Engineer: A glutamate on one strand of the target meets two arginines and an asparagine from the binder. The target is a DUF551 domain-containing protein, possibly just one domain of it: MIDEKKITEASDAYIGYPKEVDEGVETSMRRDAFRAGVEWFKQALWHDASEEPQVAKQILVQWLNEGEVDYEVDWVYPGVDWCIYVKNNNIIKWCYIDNLH

The binder is a nanobody, numbered sequentially along its chain, and starts as: QVQLQESGGGLVQAGGSLRLSCAASGRTDIVALMGWFRQAPGKEREFVATVRLRNGITVYADFVKGRFTLSRDNAKNMVYLQMNSLKPEDTAVYYCGASRDDPLSPYEDDYDYWGQGTQVTVSS

The predicted pose of the binder on its target:
């Protein structure tokens, strides 16, 4: 679960001050827009295994290890069969490590 | 510190099958990856497939196209390459390689130990 305290702190930093009970509609809409952007990123971070990553990138994969979701970090090398990698290892989703910094 | 011995090579007709074996001995506790490379006459050694021994995750070269299956038996310190639908262009010396480093790699320079190789010849 994403840390709500950190999201609130980032929203406050973007606005320039902490949430006020009587702040105007425009400021409240800017806070809502910030949070909508956060939710979009959380949804966009993970790629379905059917999408092939770019080569020469490091990825975090979700895979089924004996029926349980598990995680690994792997490099995407040129000349390696992605479709077989997904099928043989039960890869479900992946994301670029660079997007996690 | 780690010795690798390949077996199972031979002569086979196109469309046939072979199973290669690689036995690891010595300090097998330090081995993280075991995989297969091949070298045809006049060509550079090329990656075929590798497996991370701790969790069984495998990766294959594009040219394999589902024809080969790499498996492991950690209790016996063995890996196997089941090669089906063999073609004359699969003719090569097949080498077993082992790496102490956990990240999967298709690059021969990342492998620390090598066997002597086993010849696979596929006739038309």
């Amino acid at each position: 679960m994403i840390d709500e305290k950190k999201i609130t702190e980032a929203s406050d930093a973007y606005i320039g001050y902490p949430k006020e009970v009587d702040e105007g509609v425009e400021t409240s809409m800017r806070r809502d827009a910030f949070r909508a952007g956060v939710e979009w990123f959380k949804q966009a971070l993970w790629h379905d295994a059917s999408e092939e990553p770019q080569v020469a990138k490091q990825i975090l994969v979700q895979w089924l290890n004996e029926g349980e979701v598990d995680y690994e970090v792997d490099w995407v090398y040129p000349g390696v069969d992605w479709c077989i990698y997904v099928k043989n290892n039960n890869i479900i989703k992946w994301c670029y490590i660079d997007n996690l910094h | 510190q780690v010795q690798l011995q390949e077996s199972g090579g031979g002569l086979v007709q196109a469309g046939g099958s072979l199973r290669l074996s690689c036995a690891a001995s010595g300090r097998t506790d330090i081995v993280a990856l075991m995989g297969w490379f091949r070298q045809a006459p006049g060509k550079e050694r090329e990656f075929v497939a590798t497996v991370r021994l701790r969790n069984g995750i495998t990766v294959y070269a594009d040219f394999v196209k589902g024809r080969f299956t790499l498996s492991r038996d950690n209790a016996k310190n063995m890996v196997y390459l089941q090669m089906n639908s063999l073609k004359p262009e699969d003719t090569a010396v097949y080498y077993c390689g082992a790496s102490r480093d956990d990240p999967l790699s298709p690059y021969e320079d990342d492998y620390d130990y090598w066997g002597q190789g086993t010849q696979v010849t596929v006739s038309s």

Analyst: Every structure and outcome here is computed, with effects judged from a predicted interface and nothing measured in a lab. That glutamate is the target's Glu72. The nanobody's CDR2 lies against it and the neighboring Asp74 and Trp63, and reaches Asn89 on a helix. CDR3 and part of the framework meet the target loop from Tyr77 to Asp81.

Engineer: What does Ser105→Asp do in the nanobody's CDR3?

Analyst: Computed binding goes down sharply. Ser105 only grazes the target's Tyr77, and with aspartate the complex has no reliable placement. Extra negative charge may be unwelcome near an acidic site, though so light a contact explains little.

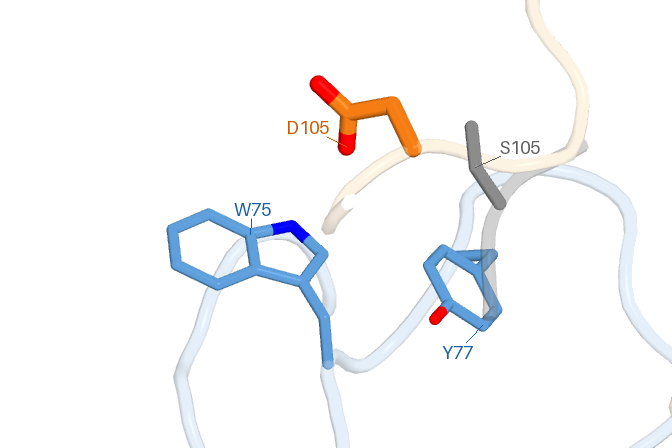
Ser105→Asp near Trp75 and Tyr77, with the old side chain gray, the new one orange and target residues blue. In every panel, a dashed line is a polar contact in that particular model; a bond that most other predictions lack is treated as absent in the text.

Engineer: And Asn55→His, in CDR2?

Analyst: The calculation strongly disfavors it. Asn55 rests on the target's Trp63 and hydrogen-bonds to Glu72. Histidine leaves the binding arrangement uncertain, perhaps because its ring cannot do both jobs in the space an amide occupies.

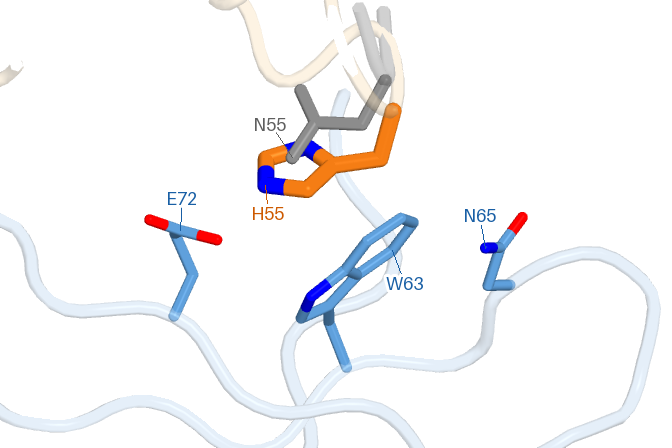
Asn55→His with the target's Trp63, Asn65 and Glu72.

Engineer: How does Arg52→Ser fare?

Analyst: There is a large drop in computed binding. Arg52, in CDR2, forms salt bridges with the target's Glu72 and Asp74. Serine has neither the charge nor the reach, which probably explains why no convincing complex emerges.

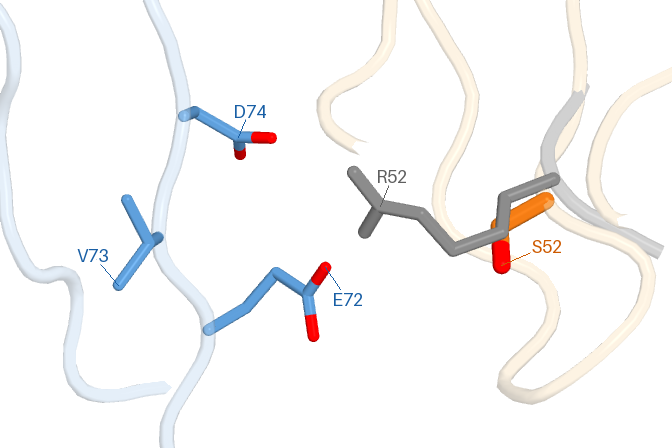
Arg52→Ser beside the target's Glu72, Val73 and Asp74.

Engineer: What about Arg52→Gln + Leu104→Tyr?

Analyst: This candidate is heavily disfavored by the calculation, and its position on the target is unresolved. Glutamine cannot replace arginine's salt bridges, while tyrosine enlarges a CDR3 residue whose backbone hydrogen-bonds to the target's Tyr77. Either mutation could be responsible.

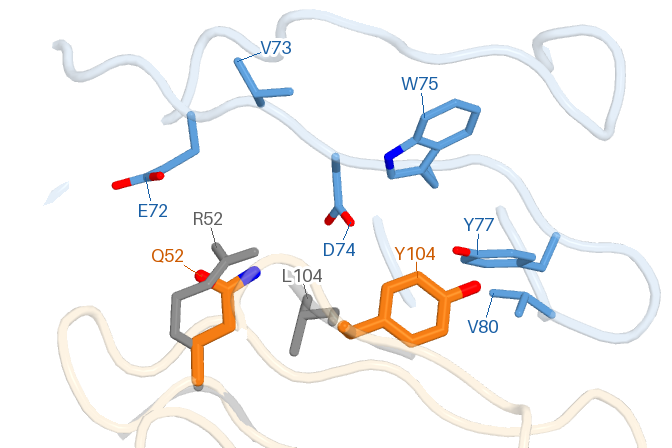
Arg52→Gln + Leu104→Tyr with target residues including Glu72, Asp74 and Tyr77.

Engineer: What comes of Asn55→Ser + Ile57→Gln, both in CDR2?

Analyst: Computed binding goes down. Ser55 still touches the target's Trp63 but lacks the hydrogen bond to Glu72. Gln57 keeps isoleucine's contacts with Trp63 and Asn89 and loses the one with Glu72. Elsewhere in the binder, Thr58 loses a hydrogen bond to Asn89, Arg52 gains packing on Glu72, and Leu104 shifts its backbone bond from Tyr77 to Asp74, against which it now packs. A looser hold around Glu72 is plausible, but the two mutations cannot be separated.

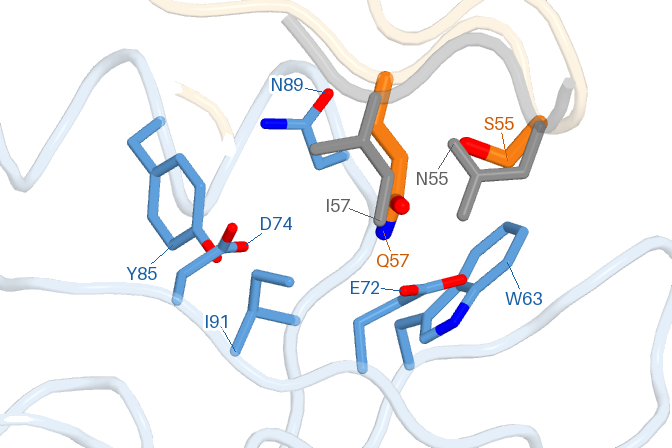
Asn55→Ser + Ile57→Gln with target residues including Trp63, Glu72 and Asn89.

Engineer: And Arg54→Ser?

Analyst: The calculation disfavors it. Arg54 supplies CDR2's other salt bridge to the target's Glu72. With serine the docking becomes uncertain, suggesting that Arg52 alone does not hold this patch well.

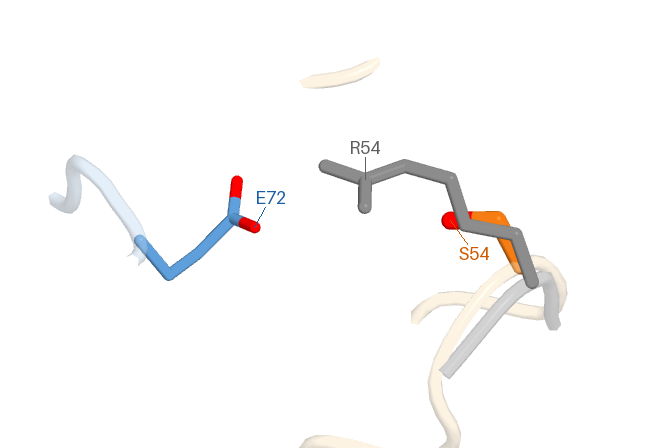
Arg54→Ser beside the target's Glu72.

Engineer: How does Pro106→Leu do in CDR3?

Analyst: Computed binding goes down steeply. Pro106 sits against the target's Tyr77 and Val80. Leucine is also nonpolar, yet gives no dependable binding geometry, so proline's compact shape or its restraint on the backbone may matter.

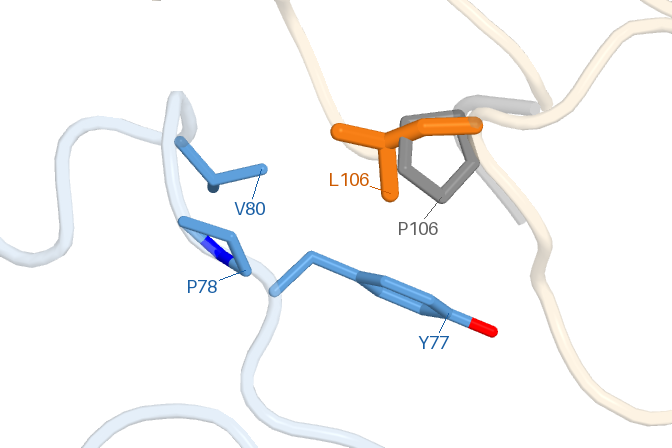
Pro106→Leu with the target's Tyr77, Pro78 and Val80.

Engineer: What about Leu104→Tyr alone?

Analyst: It is strongly disfavored by the calculation, so this mutation is damaging even with Arg52 intact. Leucine's contact with the target's Tyr77 is through the backbone, which tyrosine could offer too, yet no settled complex appears. The ring may crowd the loop, but the contacts do not establish that.

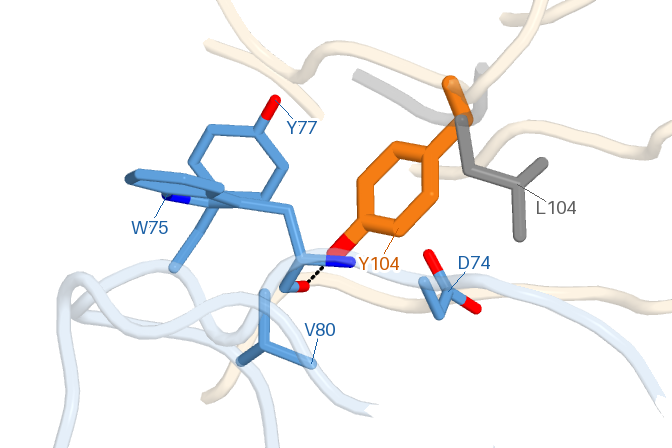
Leu104→Tyr near the target's Asp74, Trp75, Tyr77 and Val80.

Engineer: And Tyr107→Ala?

Analyst: Computed binding goes down by a wide margin. The binder's Tyr107 lies against the target's Tyr77. Alanine removes that broad aromatic surface, a likely reason the nanobody can no longer be placed with confidence.

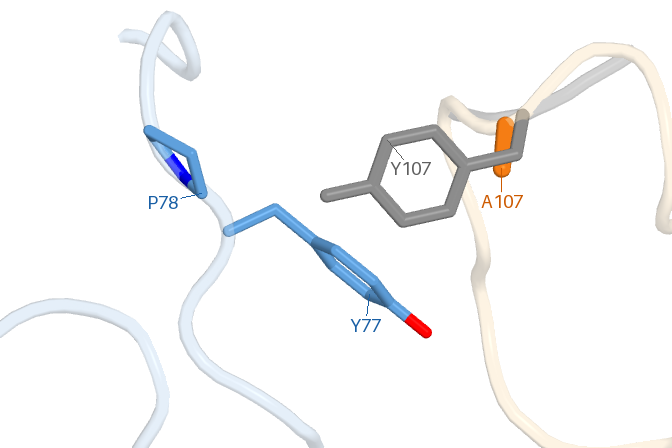
Tyr107→Ala beside the target's Tyr77 and Pro78.

Engineer: What happens with Arg54→Met?

Analyst: The calculation disfavors it heavily, and the binding mode is again unclear. Methionine has much of arginine's length but cannot form a salt bridge with the target's Glu72. Together with the serine result, this points to a need for positive charge.

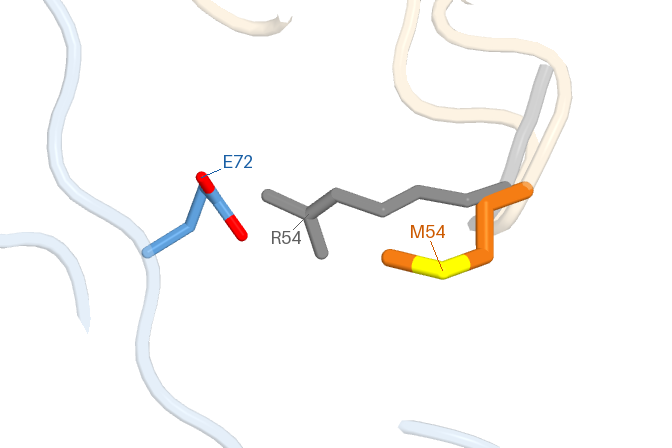
Arg54→Met beside the target's Glu72.

Engineer: How about Ile57→Tyr?

Analyst: Computed binding takes a large step down. Ile57 fits among the target's Trp63, Glu72 and Asn89. Tyrosine yields no trustworthy fit, possibly because it is too large for that space.

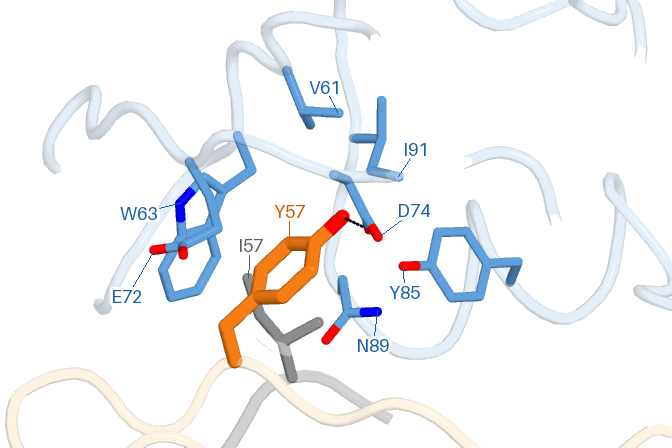
Ile57→Tyr with target residues including Trp63, Glu72, Tyr85 and Asn89.

Engineer: What does Thr58→Gln + Asp101→Ser do?

Analyst: Computed binding goes up, and this candidate replaces the starting sequence as the best design so far. Thr58, in CDR2, hydrogen-bonds to the target's Asn89 through both backbone and side chain. The longer glutamine keeps the backbone bond and reaches Asn88, adding packing and a hydrogen bond there. Position 101, in CDR3, has no lasting target contact either way, although removing its negative charge could suit an acidic site. Neither mutation can take the credit alone.

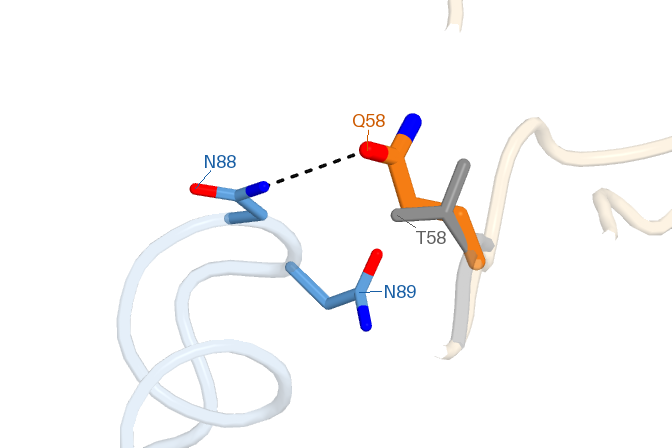
Thr58→Gln with the target's Asn88 and Asn89.

Engineer: With both carried forward, what about Val59→Thr?

Analyst: That is disfavored by the calculation. In this design, CDR2's Val59 packs against the target's Val80 and Tyr85, whereas threonine only brushes them. The binder's Asp62 gains contact with Val80, and Leu104 loses its backbone bond to Tyr77. Trading a methyl for a hydroxyl seems a poor match for this nonpolar patch.

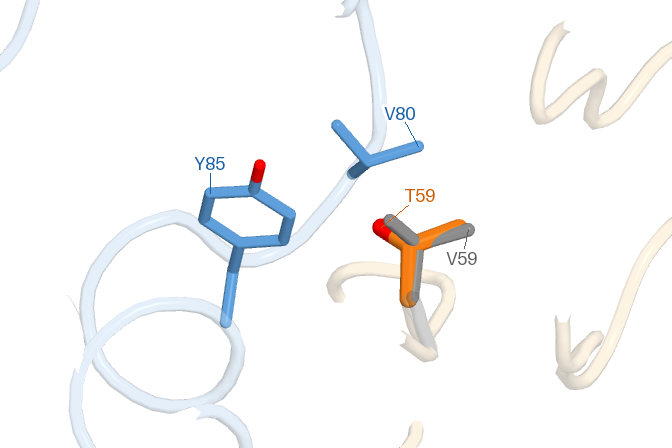
Val59→Thr beside the target's Val80 and Tyr85.

Engineer: And Gln58→Leu?

Analyst: Computed binding goes far down relative to the best design so far. Leucine retains the backbone bond to the target's Asn89 but loses both packing and hydrogen bonding with Asn88, while the binder's Asp62 picks up contact with Val80. A polar side chain apparently suits these two asparagines better.

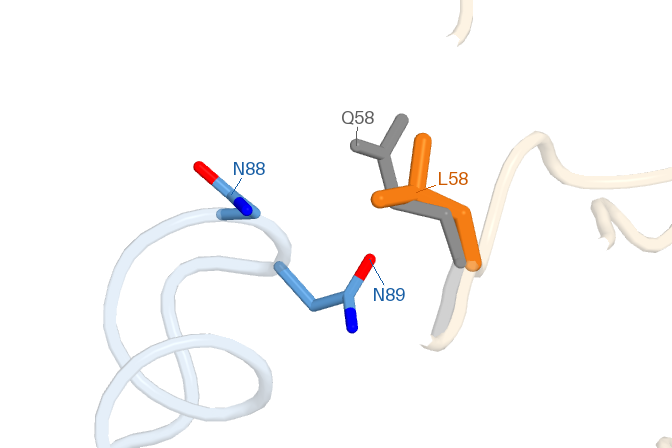
Gln58→Leu with the target's Asn88 and Asn89.

Engineer: How does Leu33→Val fare, in CDR1?

Analyst: The calculation favors it, so it joins the best design so far. Neither residue makes steady contact with the target, and the binder's Leu104 loses its backbone bond to Tyr77. The contacts do not explain the gain, which might come from packing within the nanobody.

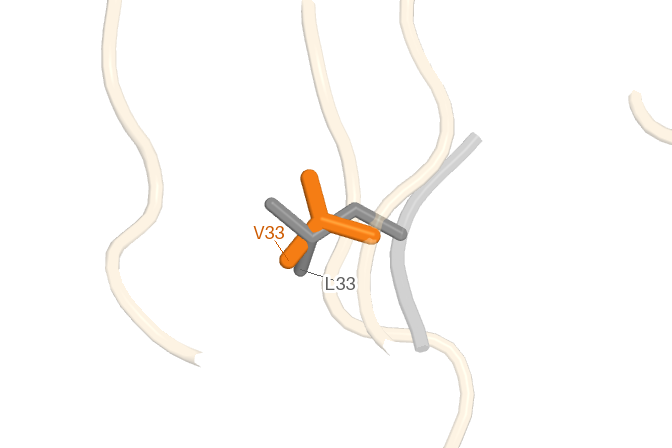
Leu33→Val, with no target residue close enough to be drawn.

Engineer: On that background, what about Val59→Phe?

Analyst: Computed binding goes up, and the mutation is kept. Phenylalanine preserves valine's contacts with the target's Val80 and Tyr85 and extends to Asp74 and Tyr77. The binder's Leu104 regains its bond to Tyr77, while Gln58 loses its contacts with Asn88. The ring probably fills the patch more completely, outweighing that loss.

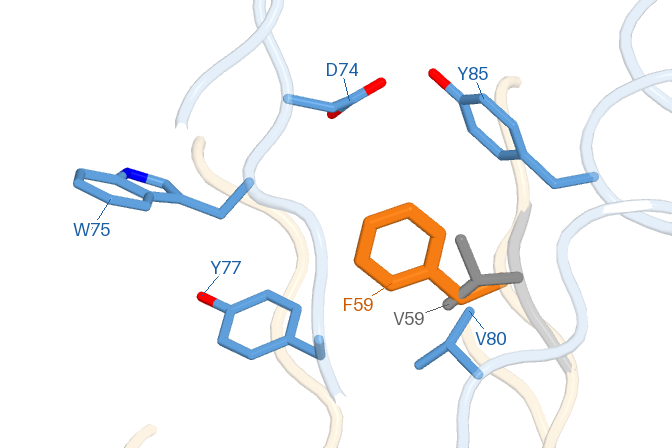
Val59→Phe with the target's Asp74, Trp75, Tyr77, Val80 and Tyr85.

Engineer: Which design comes out best overall?

Analyst: The one carrying Leu33→Val + Thr58→Gln + Val59→Phe + Asp101→Ser. Its computed binding is far above the starting design's, and its interface is confidently predicted. Its sequence is: QVQLQESGGGLVQAGGSLRLSCAASGRTDIVAVMGWFRQAPGKEREFVATVRLRNGIQFYADFVKGRFTLSRDNAKNMVYLQMNSLKPEDTAVYYCGASRSDPLSPYEDDYDYWGQGTQVTVSS

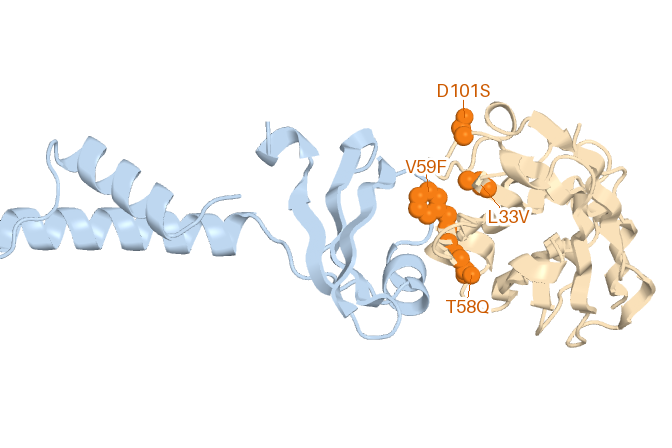
The whole final complex, with the target pale blue, the binder pale orange and side chains that differ from the start as orange spheres.

Engineer: So what does this target want from a binder?

Analyst: The predictions favor positive charge facing the target's Glu72 and Asp74, supplied by the binder's Arg52 and Arg54. Beside them, they favor Asn55 as a compact hydrogen-bonding partner and Ile57 as a medium-sized nonpolar contact for Trp63. Position 59 does best with an aromatic ring across the target's Tyr77, Val80 and Tyr85. At 58, glutamine is preferred to leucine, though only its backbone bond to Asn89 survives in the final design.

In CDR3, the predictions favor keeping Leu104, Pro106 and Tyr107 around the target's Tyr77. The framework's Tyr60 and Asp62 add backbone bonds to Asp81 and Gly79, respectively, but are never varied. Val33 is favored without a steady contact, and Ser101 is supported only as part of a pair. The changes to avoid, as predicted, are neutral replacements for either arginine, bulky rings at 55, 57 or 104, aspartate at 105, polar threonine at 59, and loss of the proline or tyrosine at 106 and 107.